Substitutions in a helical minibinder against a MarR family regulator

The target was a MarR family winged helix-turn-helix transcriptional regulator from Actinomycetes: MADEPGYDHLVPVTVAVRDLIGESRELAGRMAQVMGMNPNDMAAIGALVVDGPTGVAGLAERLGIRSSSATVMVDRLERAGHVVRTRDPVDRRRVAVAETAEARRAAYDAWSPVIDGIDEVSRSLGPEEARVVADFLERVTAVARAAGRPADDGAARSDADA

The starting binder was a three-helix design of 94 residues: DIEEFVEEVFEEMEEVIEELEEGPPDEESRLIRELLRFFYKQLKKLYKRYKETDDPFLKKYLYKEMRHIQTFVYQLEDAVEELRRRRRRRRRRR

A model of the two together, with the target as the first chain:
Amino acid sequence: MADEPGYDHLVPVTVAVRDLIGESRELAGRMAQVMGMNPNDMAAIGALVVDGPTGVAGLAERLGIRSSSATVMVDRLERAGHVVRTRDPVDRRRVAVAETAEARRAAYDAWSPVIDGIDEVSRSLGPEEARVVADFLERVTAVARAAGRPADDGAARSDADA
Amino acid sequence: DIEEFVEEVFEEMEEVIEELEEGPPDEESRLIRELLRFFYKQLKKLYKRYKETDDPFLKKYLYKEMRHIQTFVYQLEDAVEELRRRRRRRRRRR
Repeated sequence: MADEPGYDHLVPVTVAVRDLIGESRELAGRMAQVMGMNPNDMAAIGALVVDGPTGVAGLAERLGIRSSSATVMVDRLERAGHVVRTRDPVDRRRVAVAETAEARRAAYDAWSPVIDGIDEVSRSLGPEEARVVADFLERVTAVARAAGRPADDGAARSDADA
Repeated sequence: DIEEFVEEVFEEMEEVIEELEEGPPDEESRLIRELLRFFYKQLKKLYKRYKETDDPFLKKYLYKEMRHIQTFVYQLEDAVEELRRRRRRRRRRR
């Protein structure tokens, strides 16, 4: 039986992705300090920023936690002034959770240098190169999104025993 | 269809700004107007970029950002309604 190899088999672009993920985590930590949030609360805010406003149940699903835990988290974030319950942008009869308007303006001002800096690097690519890079990053992102999700209970247990 | 969505959000913001300008001037009204004008400018930039790109990844990103702007408009509309209720309570004589 061969030992499981380390990461010496990886191509250079895979190593670059690992490095970017690590630095992105460090950046998120620095921004959490600026916003006065702990890591779990930052994960919730990150989901809202990336995916937009959602109901408490939708947030719970995104974070892989129970709805009751998400409700407690949202209540805490709302008391801290980081989020607010507001009308759903798709269906105004429903309630969505979003970052506060004031926090969004402040975050926009704080994040602009980082985003503009990355955009400047991106503009150094030719159109064909940019298309290839964007496709690659989209596929890598899909791998990351699928990873670590629990399997269906019945299917997972059946596979292990059968 | 996206054009209708964006035009509705612009109209909502403009109506609230005009209402605040016609009402009594105070610090709260001024702050709400300043935030609405900031988001108005942002929505305008986002929509312009949305129309200019054929990249589906960027279009999806810009659309999500514009939808997020609408949530802030709702927050500010709620703030204006609360301001109206407080003003009516202070003026009651019945």

Binder helix 3 lay across the target's loop around P53 and its strands around T86 and A98, reaching the target's R87, P89, V90 and R92. Helix 2 rested against the target helix running from A101 to Y108, and E12 on helix 1 formed a salt bridge with target R92. All structures and binding effects described here were computed, not measured. Each round started from the best design so far, called the reference.

Round 1 made R67->L, which was predicted to strengthen binding. On helix 3, the arginine had touched target V90, whereas the leucine covered both P89 and V90, and binder Y74 gained a hydrogen bond to target R92. A nonpolar side chain probably suited this small hydrophobic patch better than a positive one placed near the target's arginines. This design became the reference.

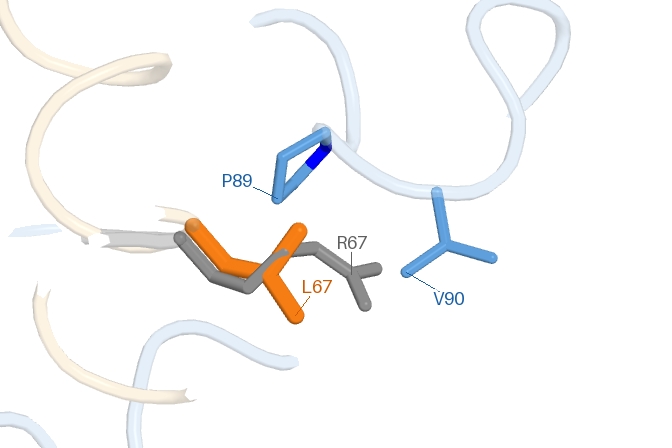
R67->L beside target P89 and V90, with the old side chain in gray, the new one in orange and target residues in blue. Each close-up shows one of several predicted models, with close polar atoms joined by dashes; the discussion ignores those that don't recur across predictions.

Round 2 tried F57->R/F72->Y, and computed binding went down. Both positions lay on helix 3. R57 turned a glancing contact with target E138 into a salt bridge, while Y72 hydrogen-bonded to target E99 and R104 but no longer touched T100. Elsewhere, binder Q42 left target Y108 and binder D78 lost its salt bridge to target R87, losses that may have outweighed the gains. The pair was not kept.

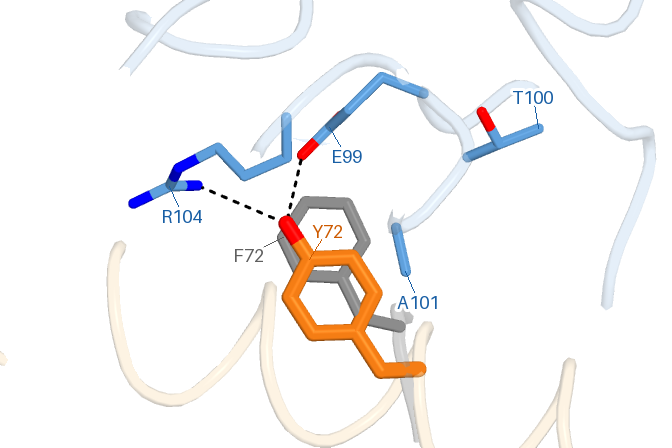
F72->Y among target E99, T100, A101 and R104.

In round 3, E22->K/H68->F was predicted to weaken binding greatly. Position 22 on helix 1 had no lasting contact with either side chain. On helix 3, H68 had touched target P53 and hydrogen-bonded to target E99 and R104, bonds that phenylalanine could not make. The binder shifted, and its L35 and F38 came away from target R105.

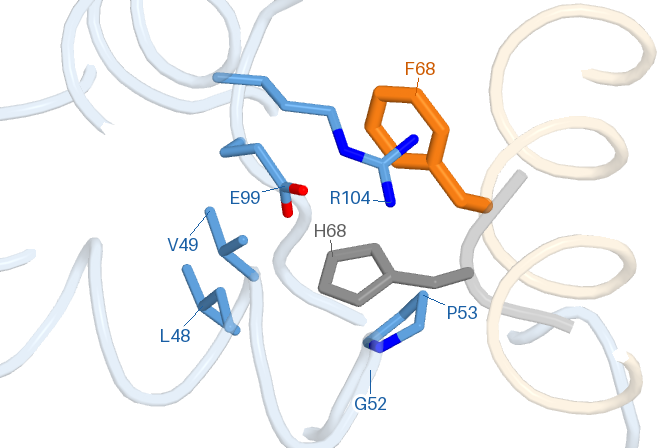
H68->F with target V49, G52, P53, E99 and R104.

Round 4 combined F5->R/L67->I/F72->I and lowered computed binding. F5 on helix 1 had only grazed target P89, and arginine made no lasting contact. I67 lost the leucine's hold on target P89 and V90, and I72 kept most of the ring's neighbors but not target T100. Isoleucine's branch near the backbone may have fitted poorly, though the effects could not be separated.

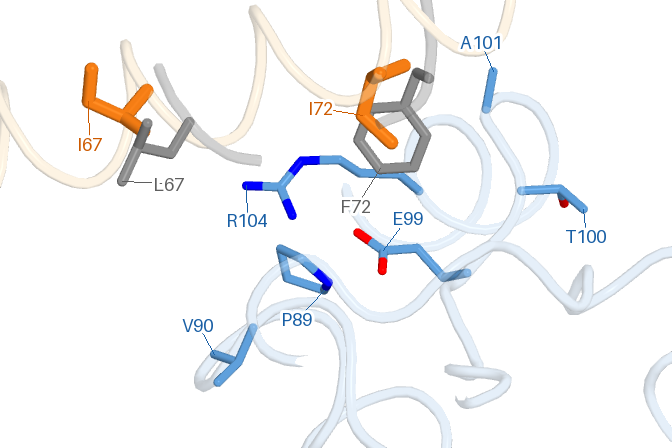
L67->I and F72->I with target P89, V90, E99, T100, A101 and R104.

Round 5 made only R30->E, and computed binding fell. Neither side chain at this helix 2 position engaged the target, yet binder E12 lost target R92 and binder L67 lost target P89 and V90. The local contacts did not explain this.

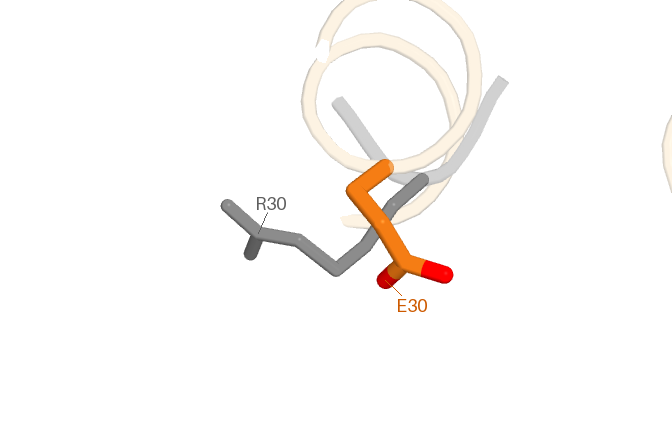
R30->E, with no target residue near enough to be drawn.

With L35->W/T71->D in round 6, computed binding dropped sharply. L35 on helix 2 had leaned on target E102 and R105, and T71 on helix 3 had nestled among target P53, T86, P89 and A98. The variant could not be placed reliably on the target. Tryptophan may have been too bulky, or aspartate too costly to bury in a largely nonpolar hollow. The round 1 design remained the reference.

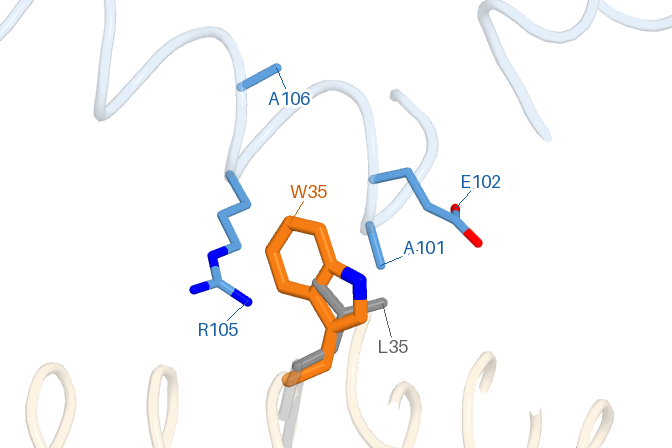
L35->W laid onto the earlier design's pose, near target A101, E102, R105 and A106.

Round 7 tried F57->R/F72->Y/R87->Y, which was predicted to strengthen binding. Where F57 had only brushed target E138, R57 touched target A134 and formed salt bridges with D135 and E138, a natural match for an acidic patch. Y72 kept the old ring's contacts with target T100, A101 and R104. Binder F39 gained target R105 and Y108, and binder K64 paired with target D51, while binder H68 exchanged its earlier hydrogen bonds for one to the backbone of target V49. The only difference from round 2 was the binder's Y87, far along helix 3 and without lasting target contact, so its effect was presumably indirect. All three substitutions passed into the new reference.

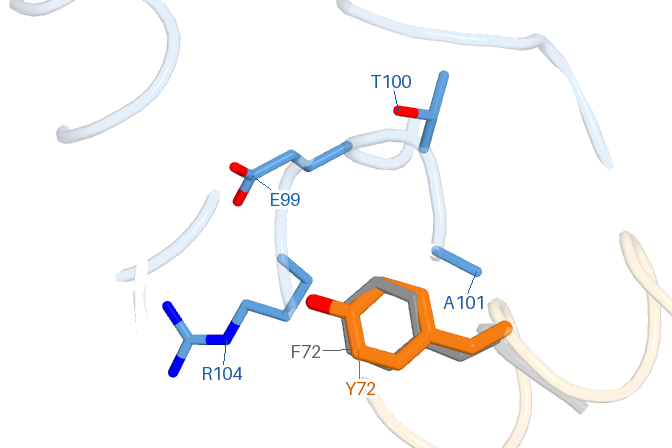
F72->Y beside target E99, T100, A101 and R104.

Round 8, E22->K/Y74->F, left computed binding about the same. Position 22 again stayed out of the interface. On helix 3, F74 kept the tyrosine's contacts with target R87 and P89, added target R92 and made a backbone hydrogen bond with target R87. Binder F39 lost target R105 and Y108, perhaps offsetting that gain. The reference was unchanged.

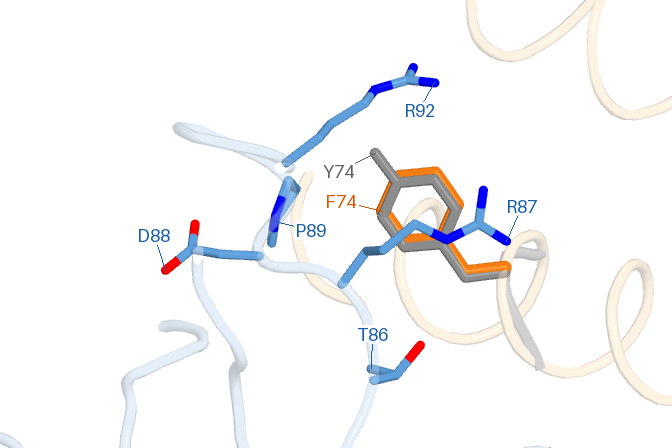
Y74->F with target T86, R87, D88, P89 and R92.

In round 9, L35->I/H68->N/Q70->K was predicted to weaken binding severely. L35 had touched target A101, E102 and R105, H68 had lain on target V49, G52 and P53, and Q70 on helix 3 had met target P89. No dependable arrangement emerged for the variant. Poorer packing or a lysine close to the target's arginines could each have contributed.

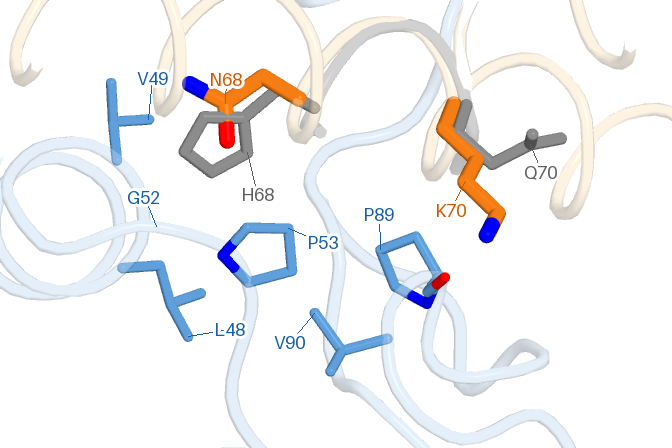
H68->N and Q70->K laid onto the earlier design's pose, near target V49, G52, P53, P89 and V90.

Round 10 made D1->G/V9->I/H68->F, and computed binding went down. The first two positions, at the N terminus and on helix 1, had no lasting target contact before or after. F68 still touched target V49 and G52 but lost P53 and the histidine's hydrogen bond. Binder E12 also lost target R92, and binder F39 lost target R105 and Y108.

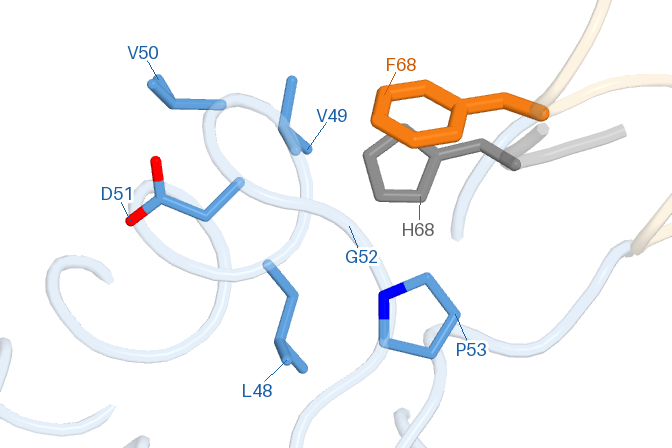
H68->F against target residues L48 through P53.

Round 11 tested H68->F alone, and it was predicted to weaken binding. The ring spread over target V49, D51, G52 and P53 but could not hydrogen-bond to the V49 backbone, and binder E12 and F39 suffered the same losses as in round 10. In this background the broader packing apparently did not cover the cost.

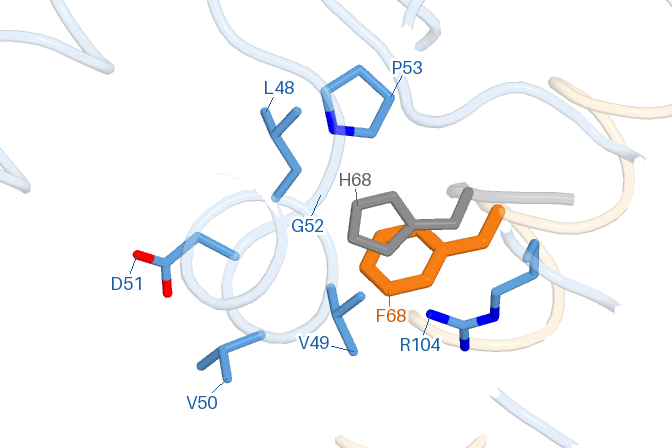
H68->F with target residues L48 through P53 and R104.

Round 12 made R92->G in the binder, and computed binding fell steeply. This position near the end of helix 3 did not engage the target in either form. Binder H68 and Y72 gained hydrogen bonds to target E99, while binder F39 and K64 lost some packing. Glycine may have loosened the helix, but the contacts did not account for so large an effect.

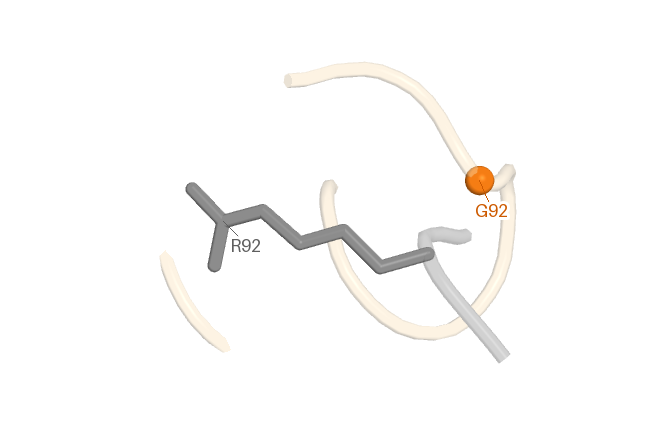
Binder R92->G, with no target residue close enough to show.

In round 13, F5->T/E34->R/Q75->R was predicted to weaken binding greatly. F5 and helix 2's E34 had been marginal, grazing target P89 and R105 respectively. Q75 on helix 3, however, had fitted against target V84 and T100 and hydrogen-bonded to the backbone of E99 and A101. The variant had no reliable placement. Arginine probably could not reproduce that amide's fit, and added positive charge near target R105 may also have hurt.

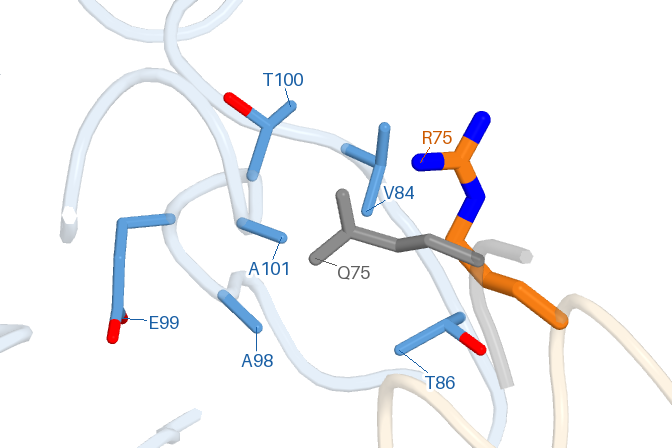
Q75->R among target V84, T86 and A98 through A101.

Round 14 made the single substitution K64->D, and computed binding dropped sharply. On helix 3, the lysine had lain against target D51 and G52 and formed a salt bridge with D51. Aspartate would have set one negative charge against another, a likely reason that no convincing complex emerged.

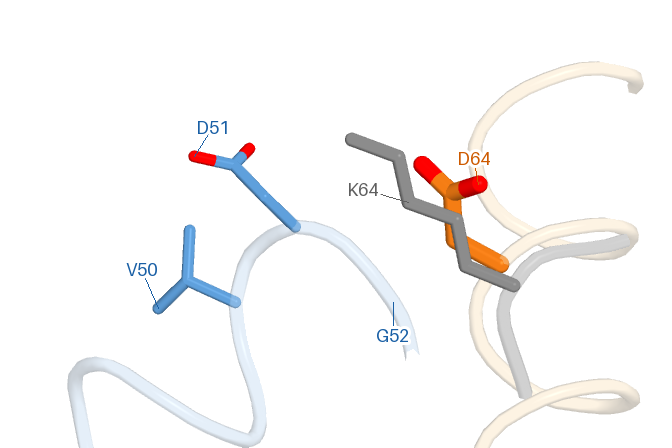
K64->D laid onto the earlier design's pose, beside target V50, D51 and G52.

Round 15 tried E8->S/F38->I/Q70->D, with a large fall in computed binding. S8 on helix 1 newly touched target R92, and D70 traded target P89 for salt bridges with target R87 and R92. On helix 2, however, I38 lost the phenylalanine's contacts with target R105 and Y108. The binder shifted, and its L35 and F39 also lost contacts with that target helix. The new charge pairs apparently could not make up for this, and the round 7 design remained the reference.

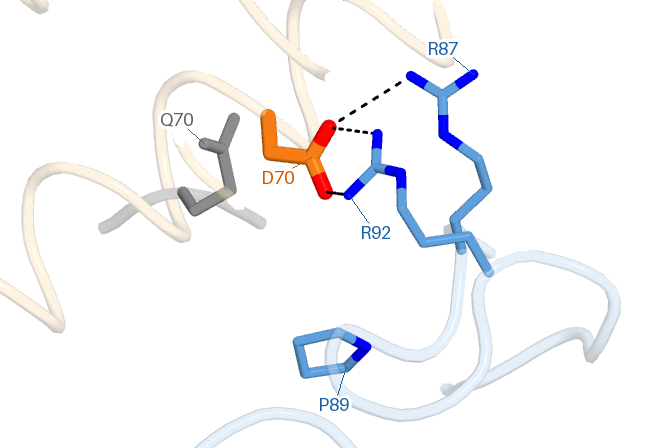
Q70->D with target R87, P89 and R92.

Round 16 paired H68->F/Y74->F, and computed binding went up. F68 gave up the histidine's hydrogen bond but kept target V49, G52 and P53 and reached A98, while F74 added target R92 to its contacts with R87 and P89. Binder Y72 regained target E99, although binder K64 lost its salt bridge and F39 lost target R105 and Y108. F68 had been unfavorable alone and F74 neutral alongside K22, so the rings seemed to cooperate, perhaps by seating helix 3 a little differently. This design became the reference.

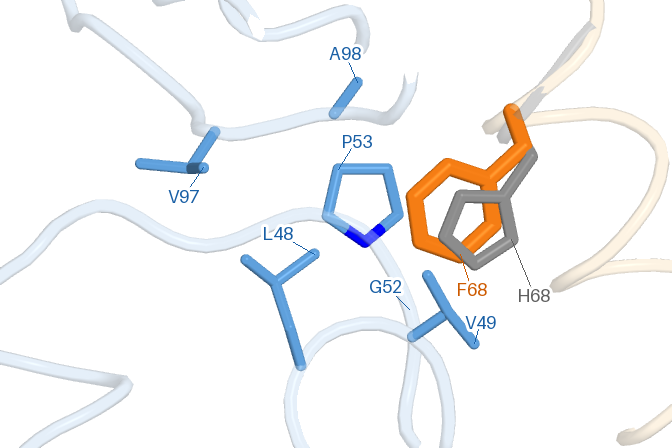
H68->F with target L48, V49, G52, P53, V97 and A98.

In round 17, S29->A/Q70->L/E77->N was predicted to weaken binding severely. S29 on helix 2 had made no lasting contact, Q70 had touched target P89, and E77 on helix 3 had formed a salt bridge with target R87. The variant could not be positioned with confidence. Losing that charge pair was a plausible cause, though it was not tested alone.

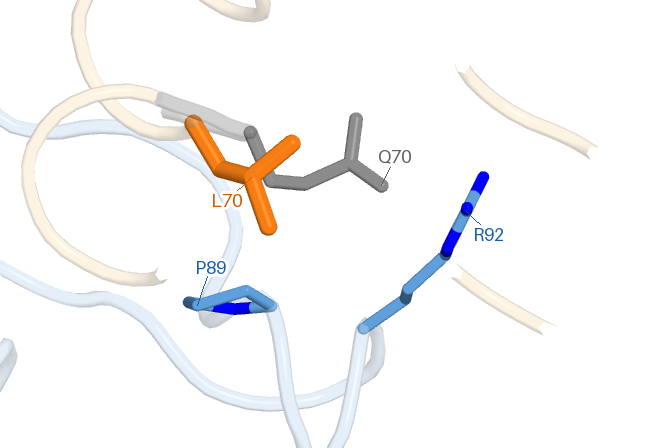
Q70->L laid onto the earlier design's pose, near target P89 and R92.

The best design overall came from round 16 and carried F57->R/R67->L/H68->F/F72->Y/Y74->F/R87->Y. It was predicted to bind far more strongly than the starting design, with a confidently modelled interface.

Its sequence was: DIEEFVEEVFEEMEEVIEELEEGPPDEESRLIRELLRFFYKQLKKLYKRYKETDDPRLKKYLYKEMLFIQTYVFQLEDAVEELRRRYRRRRRRR

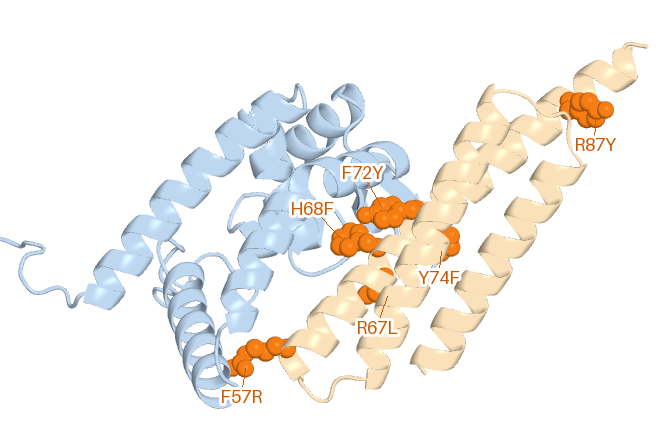
The whole final complex, with the target in pale blue, the binder in pale orange and side chains that differ from the start as orange spheres.

Against this target, the predictions favored a binder whose helix 3 carried most of the interface through an uncharged, closely fitted center. That meant leucine at 67 on target P89 and V90, a small neutral threonine at 71, an aromatic ring at 72 against target A101 and R104, and glutamine at 75 bonded to the target backbone. Phenylalanines at 68 and 74 were favored as a pair. On helix 2, the better designs kept L35, F38 and F39 against the target helix from A101 to Y108. Around the rim they kept complementary charges: binder R57 near target D135 and E138, K64 near target D51, E65 at target R104, E77 and D78 at target R87, and E12 at target R92. Many of these preferences rested on combined substitutions or on contacts alone.

The predictions disfavored aspartate at binder position 64, as well as combinations that put a charge at 71 or 75, replaced Q70, or put isoleucine in place of the interface leucines and phenylalanines. They also argued for care away from the interface, where glutamate at binder position 30 and glycine at 92 each lowered computed binding, and where tyrosine at binder position 87 turned the R57 and Y72 pair from a predicted loss into a gain.